User: The target is a nucleotidyltransferase from Rhizobiaceae.

Target sequence: MTLIRLTPEGDDLWPFEMDDRLAAIDGFMYAVGVERYWIAGGYFRDQEAGIPFKDIDVFIPGSDPLPNDGSCIRYDLASAAVATIAGAEVNFIRLFHAHTLETVLKRMDIGICQIGRDRVEGTVVTQAYLDDVTNRTLTLMTRPETEADFDHIKRVKAKFPEHKVVCAFP

Starting nanobody sequence: ELQLVESGGGLVQAGGSLTVSCAASGRSTSNSNLGWSRQAPGKERELVAVINYYSVPRYADTVKGRFTISRDNAKNTLYLQMNSLKPEDTAMYYCAAYDLTQGAKAYWGQGTQVTVSG

Backbone model:
Amino acid sequence: MTLIRLTPEGDDLWPFEMDDRLAAIDGFMYAVGVERYWIAGGYFRDQEAGIPFKDIDVFIPGSDPLPNDGSCIRYDLASAAVATIAGAEVNFIRLFHAHTLETVLKRMDIGICQIGRDRVEGTVVTQAYLDDVTNRTLTLMTRPETEADFDHIKRVKAKFPEHKVVCAFP
Amino acid sequence: ELQLVESGGGLVQAGGSLTVSCAASGRSTSNSNLGWSRQAPGKERELVAVINYYSVPRYADTVKGRFTISRDNAKNTLYLQMNSLKPEDTAMYYCAAYDLTQGAKAYWGQGTQVTVSG
């Protein structure tokens, strides 16, 4: 499967793709020499729904360095760094098995979170995202196992109370 | 098949207000992103405002604060309220629908003319 565009085809680019926060992140990544990264998940989900976002997740391939500006925080179980860029909290997250935006999105645990930015195609989503939007569901794409998994589901449900939780697994 | 018909265009004086409408038929637009574009003679078409499937609006900088986009899903209708109109707002205004269930396929109306004098 390929990702699905939310933005129009052709020359009618959404002029609103220039997000000041995303532009600042792109400038930061250029300055620190990181060429490969993906911005995806909750920020775009929340912006589409017109609700407040908490932070912006930037995903980096496992072989590439994480940005380090002296304010980075390392987590024991994941290679991550945190920065403030354009007034927003930005999480830099290393993914050891992701090689494309599609693989980044499809790893996300809830269908409605499978949304991100493609630098050519604009805002893109998976079919699981579209199903959640159109059916008013929160589809669990994988079985939750950790307390962090359950906490994430609770936070998303609180933001989308009209969406019913369903499972994509037996 | 989804069809879009704009209406409400006309001649208005600078500083005035006008609302254009877009009636959709053939199927519901509730799962569509909707928008307004405009094209002045000799210029490229430009996107003016969009309103997504959650009814969250976004605007081009040239109209922000003056124009308001809205949708009425029950009436299958899209609106653009234009205030503080300027001569440079003179254009053919087209509505568009981008149907999420069909890979964001675009549907366009024929347009309605807005002319701002003075």
């Amino acid at each position: 499967m390929t990702l699905i565009r939310l933005t129009p085809e052709g020359d009618d680019l959404w002029p609103f793709e220039m997000d000041d926060r995303l532009a600042a992140i792109d400038g930061f990544m250029y300055a620190v020499g990181v060429e490969r990264y993906w911005i995806a998940g909750g920020y775009f989900r929340d912006q589409e729904a017109g609700i407040p976002f908490k932070d912006i997740d930037v995903f980096i391939p496992g072989s590439d360095p994480l940005p380090n500006d002296g304010s980075c925080i390392r987590y024991d179980l994941a290679s991550a760094a945190v920065a403030t860029i354009a007034g927003a909290e930005v999480n830099f997250i290393r993914l050891f098995h992701a090689h494309t935006l599609e693989t980044v999105l499809k790893r996300m645990d809830i269908g409605i979170c499978q949304i991100g930015r493609d630098r050519v195609e604009g805002t893109v989503v998976t079919q699981a995202y579209l199903d959640d939007v159109t059916n008013r569901t929160l589809t669990l794409m994988t079985r939750p196992e950790t307390e962090a998994d359950f906490d994430h589901i609770k936070r998303v449900k609180a933001k989308f109370p009209e969406h019913k939780v369903v499972c994509a697994f037996p | 098949e989804l069809q879009l018909v704009e209406s409400g265009g006309g001649l208005v004086q600078a500083g005035g207000s006008l609302t254009v409408s877009c009636a959709a038929s053939g199927r519901s637009t509730s799962n569509s992103n909707l928008g307004w574009s405009r094209q002045a003679p000799g210029k490229e078409r430009e996107l003016v405002a969009v309103i997504n499937y959650y009814s969250v609006p976004r605007y081009a900088d040239t109209v922000k604060g003056r124009f308001t986009i809205s949708r009425d899903n029950a009436k299958n209708t899209l609106y653009l309220q234009m205030n503080s109109l300027k001569p440079e707002d003179t254009a053919m205004y087209y509505c568009a629908a981008y149907d999420l269930t069909q890979g964001a396929k675009a549907y366009w109306g024929q347009g309605t003319q807005v002319t701002v004098s003075g």

Model: All structures and outcomes here are computed predictions, with no experimental check.

User: The first step is R58W+T101Y, numbering sequentially along each chain. Is this variant predicted to bind more strongly?

Model: No, it is predicted to bind far more weakly. In the starting design, Arg58 in CDR2 forms a salt bridge with target Glu48, while Thr101 in CDR3 just grazes target Thr134. With two bulky aromatics in their place, no reliable binding arrangement emerges. Lost charge or added bulk could be responsible. The starting design remains the template, the best design so far.

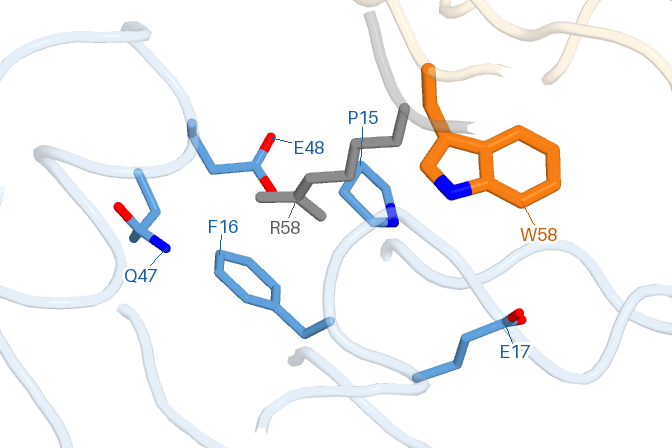
R58W near target Phe16 and Glu48, with the old side chain gray, the new one orange and target residues blue. Only one of the repeated predictions is pictured each time, with dashes for its possible hydrogen bonds; the text goes by what most predictions agree on, which may be fewer bonds.

User: How would you describe the impact of R58V+L100H on binding?

Model: Strongly negative, by prediction. Valine cannot form the salt bridge, and a more polar histidine replaces CDR3's Leu100, which rests against target Leu130. The variant cannot be placed with confidence, and either mutation could be the cause. Neither is kept.

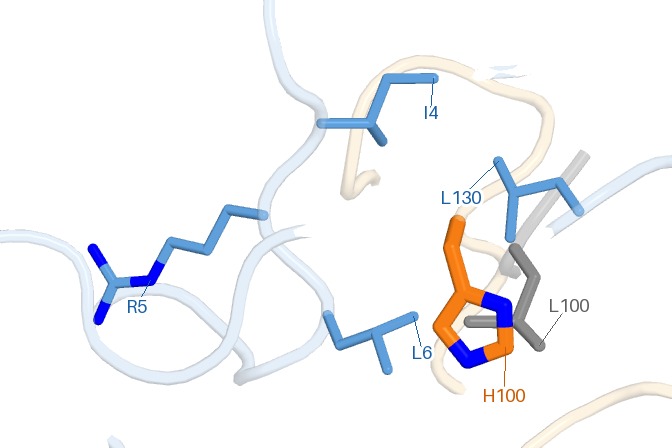
L100H with target Arg5, Leu6 and Leu130.

User: Does the N31H+R58W variant lose affinity?

Model: Yes, predicted affinity drops, so the template stays. Asn31 in CDR1 lies against target Thr134, and this step enlarges it while again removing Arg58's charge. The resulting complex is too uncertain to read contacts from. Replacing Arg58 is the common thread so far, but always alongside another mutation.

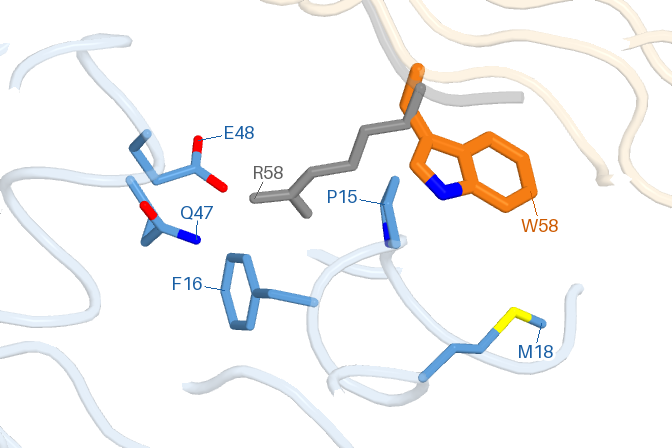
R58W with target Phe16, Gln47 and Glu48.

User: Is Y98E predicted to strengthen or weaken binding?

Model: It is predicted to weaken it. Tyr98 in CDR3 sits against target Pro8, and aromatic rings generally pair well with proline. Glutamate offers a charge in place of that broad face, which may explain why the variant has no dependable fit. Tyr98 stays.

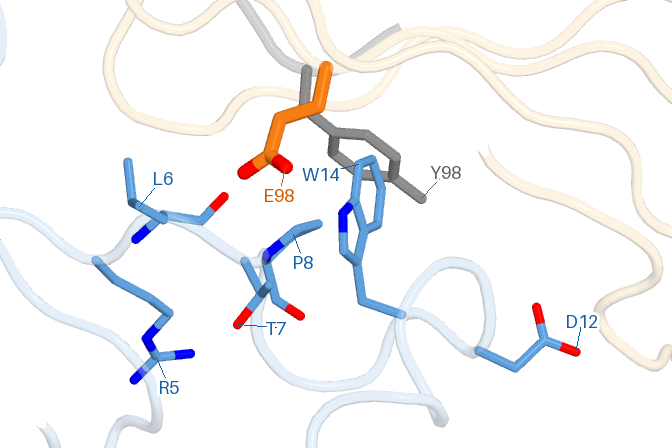
Y98E with target Pro8, Asp12 and Trp14.

User: If Y53K were made, would you call the result a stronger or weaker binder?

Model: Much weaker, as modelled. Tyr53 in CDR2 hydrogen-bonds to target Tyr129 and leans on target Val133, both in a helical region. A flexible, charged lysine probably cannot supply that combination of flat surface and well-placed hydroxyl, and the nanobody's position becomes uncertain. The template keeps Tyr53.

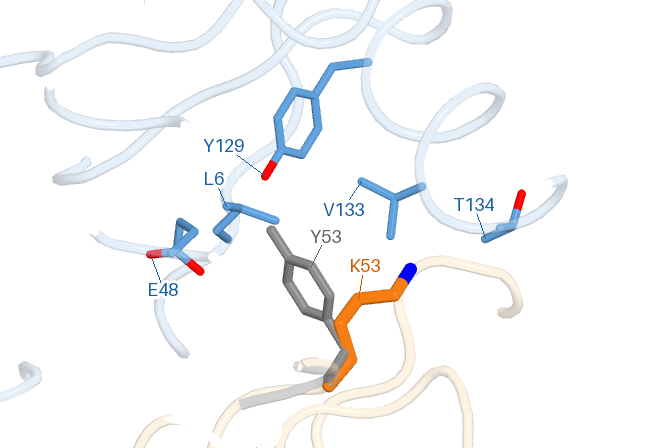
Y53K laid onto the template's pose, with target Glu48, Tyr129 and Val133.

User: Is the Y59L+Y98F variant predicted to bind more strongly?

Model: No, predicted binding is comparable. Position 59 in CDR2 only brushes target Phe16, whether it is tyrosine or leucine. Phe98 preserves the contact with target Pro8, and framework Leu47 picks up target Leu13. Set beside Y98E, this suggests that the ring at 98 matters more than its hydroxyl. The template is unchanged.

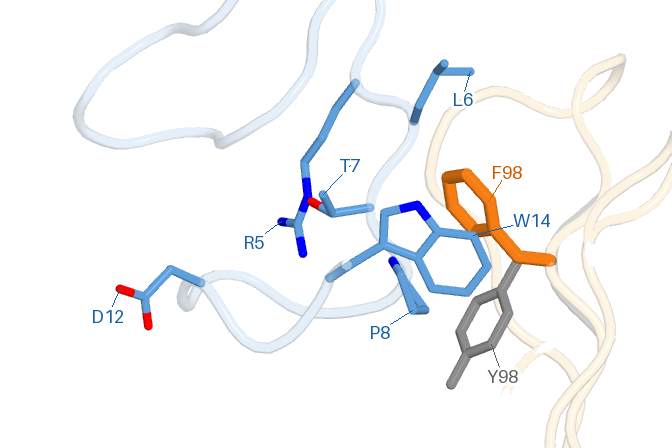
Y98F with target Thr7, Pro8 and Trp14.

User: What impact does N52R+V56F have on binding?

Model: A large negative one is expected. Both positions are in CDR2: Asn52 hydrogen-bonds to the backbone and side chain of target Glu48, and Val56 nestles against target Ala49 and Gly50. Both replacements are bigger and may crowd this close approach, though no trustworthy complex is available to show it. The pair is dropped.

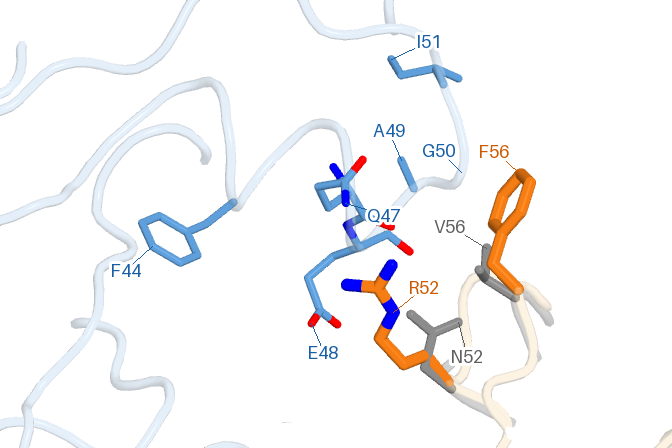
N52R+V56F laid onto the template's pose, with target Glu48, Ala49 and Gly50.

User: Does the N33V variant lose affinity?

Model: No, computed affinity is preserved. Asn33 in CDR1 hydrogen-bonds to the backbone of target Leu6. Valine gives up that bond and meets target Trp14 instead, so a nonpolar contact seems to compensate for a polar one. With no net gain, the template retains Asn33.

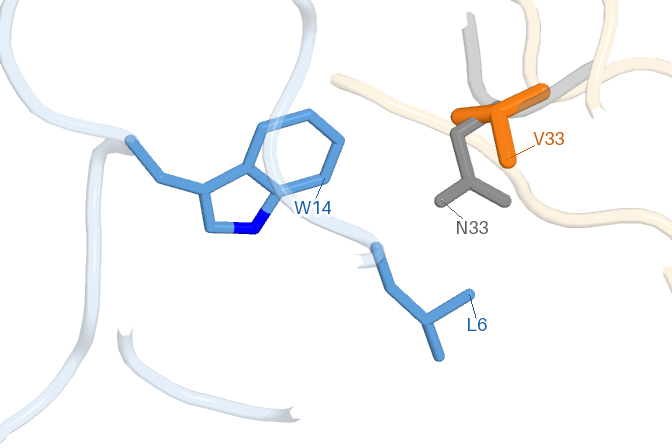
N33V with target Leu6 and Trp14.

User: Is N52R on its own predicted to strengthen or weaken binding?

Model: It is predicted to weaken it sharply. Arginine might look like a natural partner for target Glu48, yet the variant finds no convincing way to dock. The short amide of Asn52 probably provides a hydrogen-bond geometry that a long side chain cannot reproduce. This mutation is damaging even without V56F, and Asn52 stays.

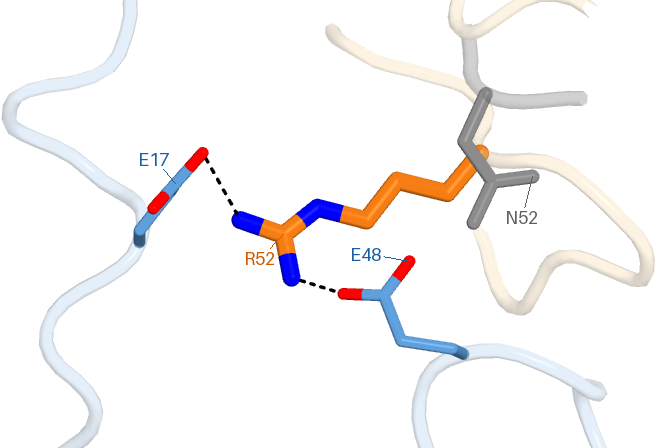
N52R with target Glu17 and Glu48.

User: Would N31V make a stronger or weaker binder?

Model: Stronger, according to the prediction. Val31 lies against target Thr134 just as the asparagine does, and its branched, nonpolar side chain may better suit threonine's methyl group. Elsewhere, Leu100 gains contact with target Leu6, while Arg58 loses its salt bridge to target Glu48, so that bridge appears dispensable here. The N31V variant becomes the template.

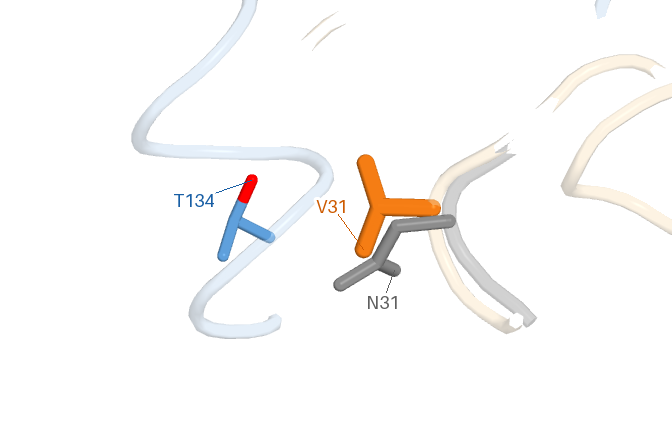
N31V with target Thr134.

User: Is the Y54N+T101S variant predicted to bind more strongly than this new template?

Model: No, modelled binding is weaker. Tyr54 in CDR2 covers target Glu48, Ala49 and Val133. Asparagine keeps the Ala49 contact and hydrogen-bonds to the Glu48 backbone, but no longer reaches Val133. Ser101 skims target Thr134, whereas Thr101 has no lasting contact in this template. The nanobody also shifts, and its Val50 loses target Phe16. Losing the ring is a plausible cause, although this step does not isolate it. Neither mutation is kept.

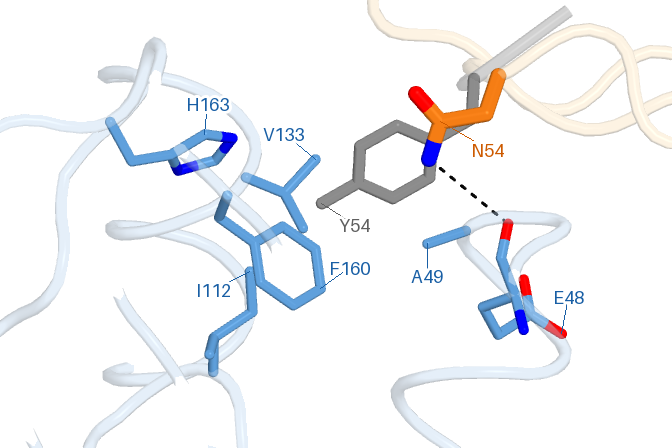
Y54N with target Glu48, Ala49 and Val133.

User: How would you describe the impact of Y98R?

Model: Negative, in the prediction. Arg98 keeps the contact with target Pro8 and adds packing and a salt bridge with target Asp11, but Val50 in CDR2 parts from target Phe16. A salt bridge to a loop may repay little of the cost of taking its charges out of water. Together with the glutamate and phenylalanine variants, this points to an aromatic preference at 98. The template stands.

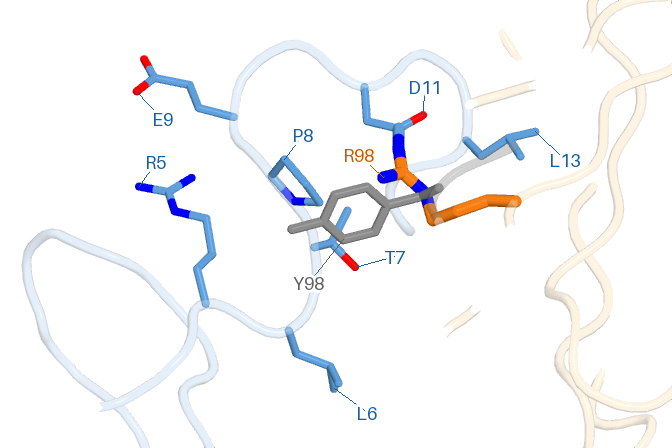
Y98R with target Pro8, Asp11 and Leu13.

User: Does the Y54F variant lose affinity?

Model: No, it gains predicted affinity. Phe54 holds the tyrosine's contacts with target Glu48, Ala49 and Val133 and adds target Phe160. Removing the hydroxyl probably lets the ring settle into a largely nonpolar patch, which also fits the poorer showing of the variant with Asn54. Y54F joins N31V in the template.

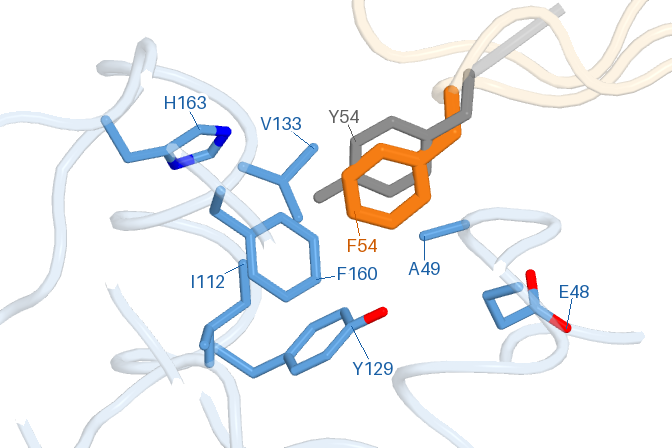
Y54F with target Glu48, Ala49, Val133 and Phe160.

User: Is A96Y predicted to strengthen or weaken binding?

Model: Neither; predicted binding stays about the same. Ala96 in CDR3 makes no consistent contact, while tyrosine reaches target Pro8. Asn52 regains a hydrogen bond to target Glu48 and Tyr98 forms one to the backbone of target Arg5, but Tyr53 loses its packing against Glu48. The gains and the loss may offset each other, and the mutation is not carried forward.

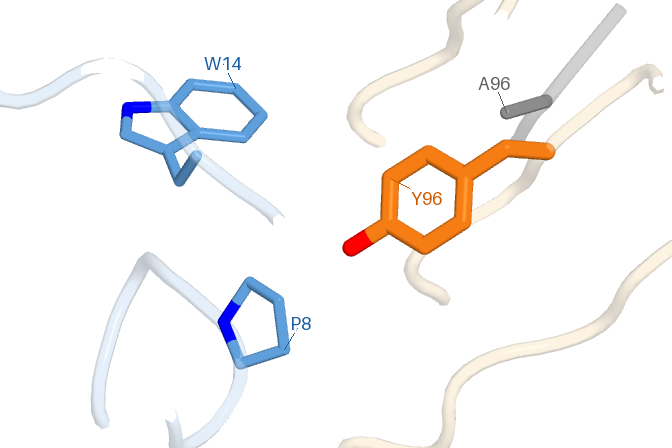
A96Y with target Pro8 and Trp14.

User: With A104G+A106T, would you call the result a stronger or weaker binder?

Model: Stronger, as computed. In CDR3, Ala104 rests on target Arg5, whereas glycine only grazes target Ile4. Thr106 comes lightly against target Pro8, where Ala106 has no regular partner. These faint contacts do not explain the gain, which may be indirect: Tyr98 now meets target Leu13 and hydrogen-bonds to the Arg5 backbone, and Asn52 bonds to target Glu48. Both bonds also appear with A96Y without benefit, so they are unlikely to be the whole reason. The two mutations enter the template together, with their separate shares unknown.

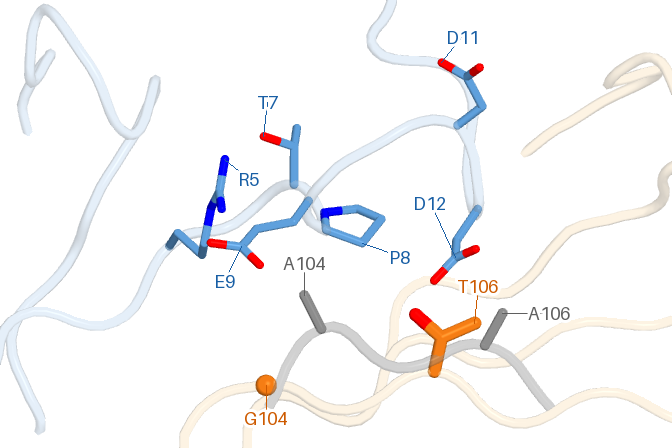
A104G+A106T with target Arg5, Thr7 and Pro8.

User: Is the F54T+R58I variant predicted to bind more strongly?

Model: No, it is expected to bind far more weakly. Threonine is probably too small to span Phe54's patch of target Glu48, Ala49, Val133 and Phe160. Isoleucine replaces Arg58, which in this template lies against target Phe16. No credible bound arrangement results, and the effects of the two mutations cannot be separated. Both are discarded.

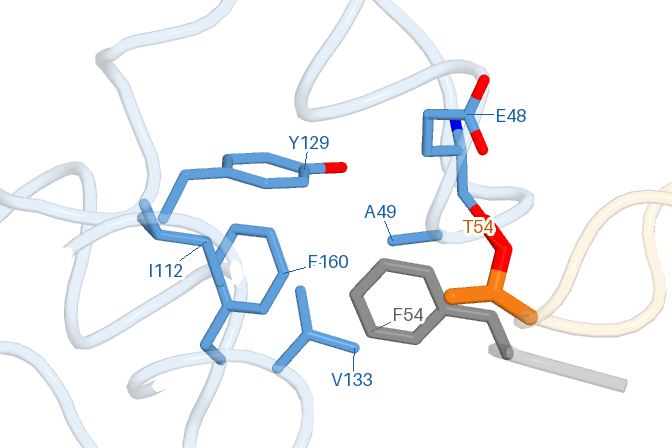
F54T with target Ala49, Val133 and Phe160.

User: Which design is best overall, and what does this target want from a binder?

Model: The best carries N31V+Y54F+A104G+A106T. Its predicted binding is far better than the starting design's, and its interface is modelled with confidence.

Final sequence: ELQLVESGGGLVQAGGSLTVSCAASGRSTSVSNLGWSRQAPGKERELVAVINYFSVPRYADTVKGRFTISRDNAKNTLYLQMNSLKPEDTAMYYCAAYDLTQGGKTYWGQGTQVTVSG

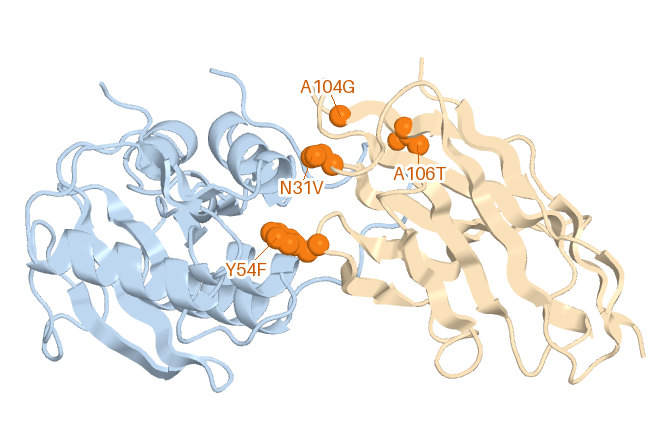
The whole final complex, with the target pale blue, the binder pale orange and the side chains that differ from the start as orange spheres.

The predictions favor a CDR2 fitted closely around target Glu48 and the nearby helical surface. That means a short hydrogen-bonding asparagine at 52, a tyrosine at 53 bonding to target Glu48 and Tyr129, and a nonpolar ring at 54 reaching target Val133 and Phe160. The binder's Leu47, Val50 and Arg58 gather on target Phe16. Arg58 seems worth keeping, since every variant without it fares worse, though each also carries a second mutation.

Along the target loop from Arg5 to Leu13, they favor an aromatic residue at binder position 98, with Leu100 bridging target Leu6 and Leu130, and Gly104 and Thr106 taken as a pair. In CDR1, valine is preferred to asparagine at 31, against target Thr134, while position 33 accepts either.

They argue against long or charged replacements at 52, 53 and 98, even when an opposite charge lies nearby, and more tentatively against small polar side chains at 54.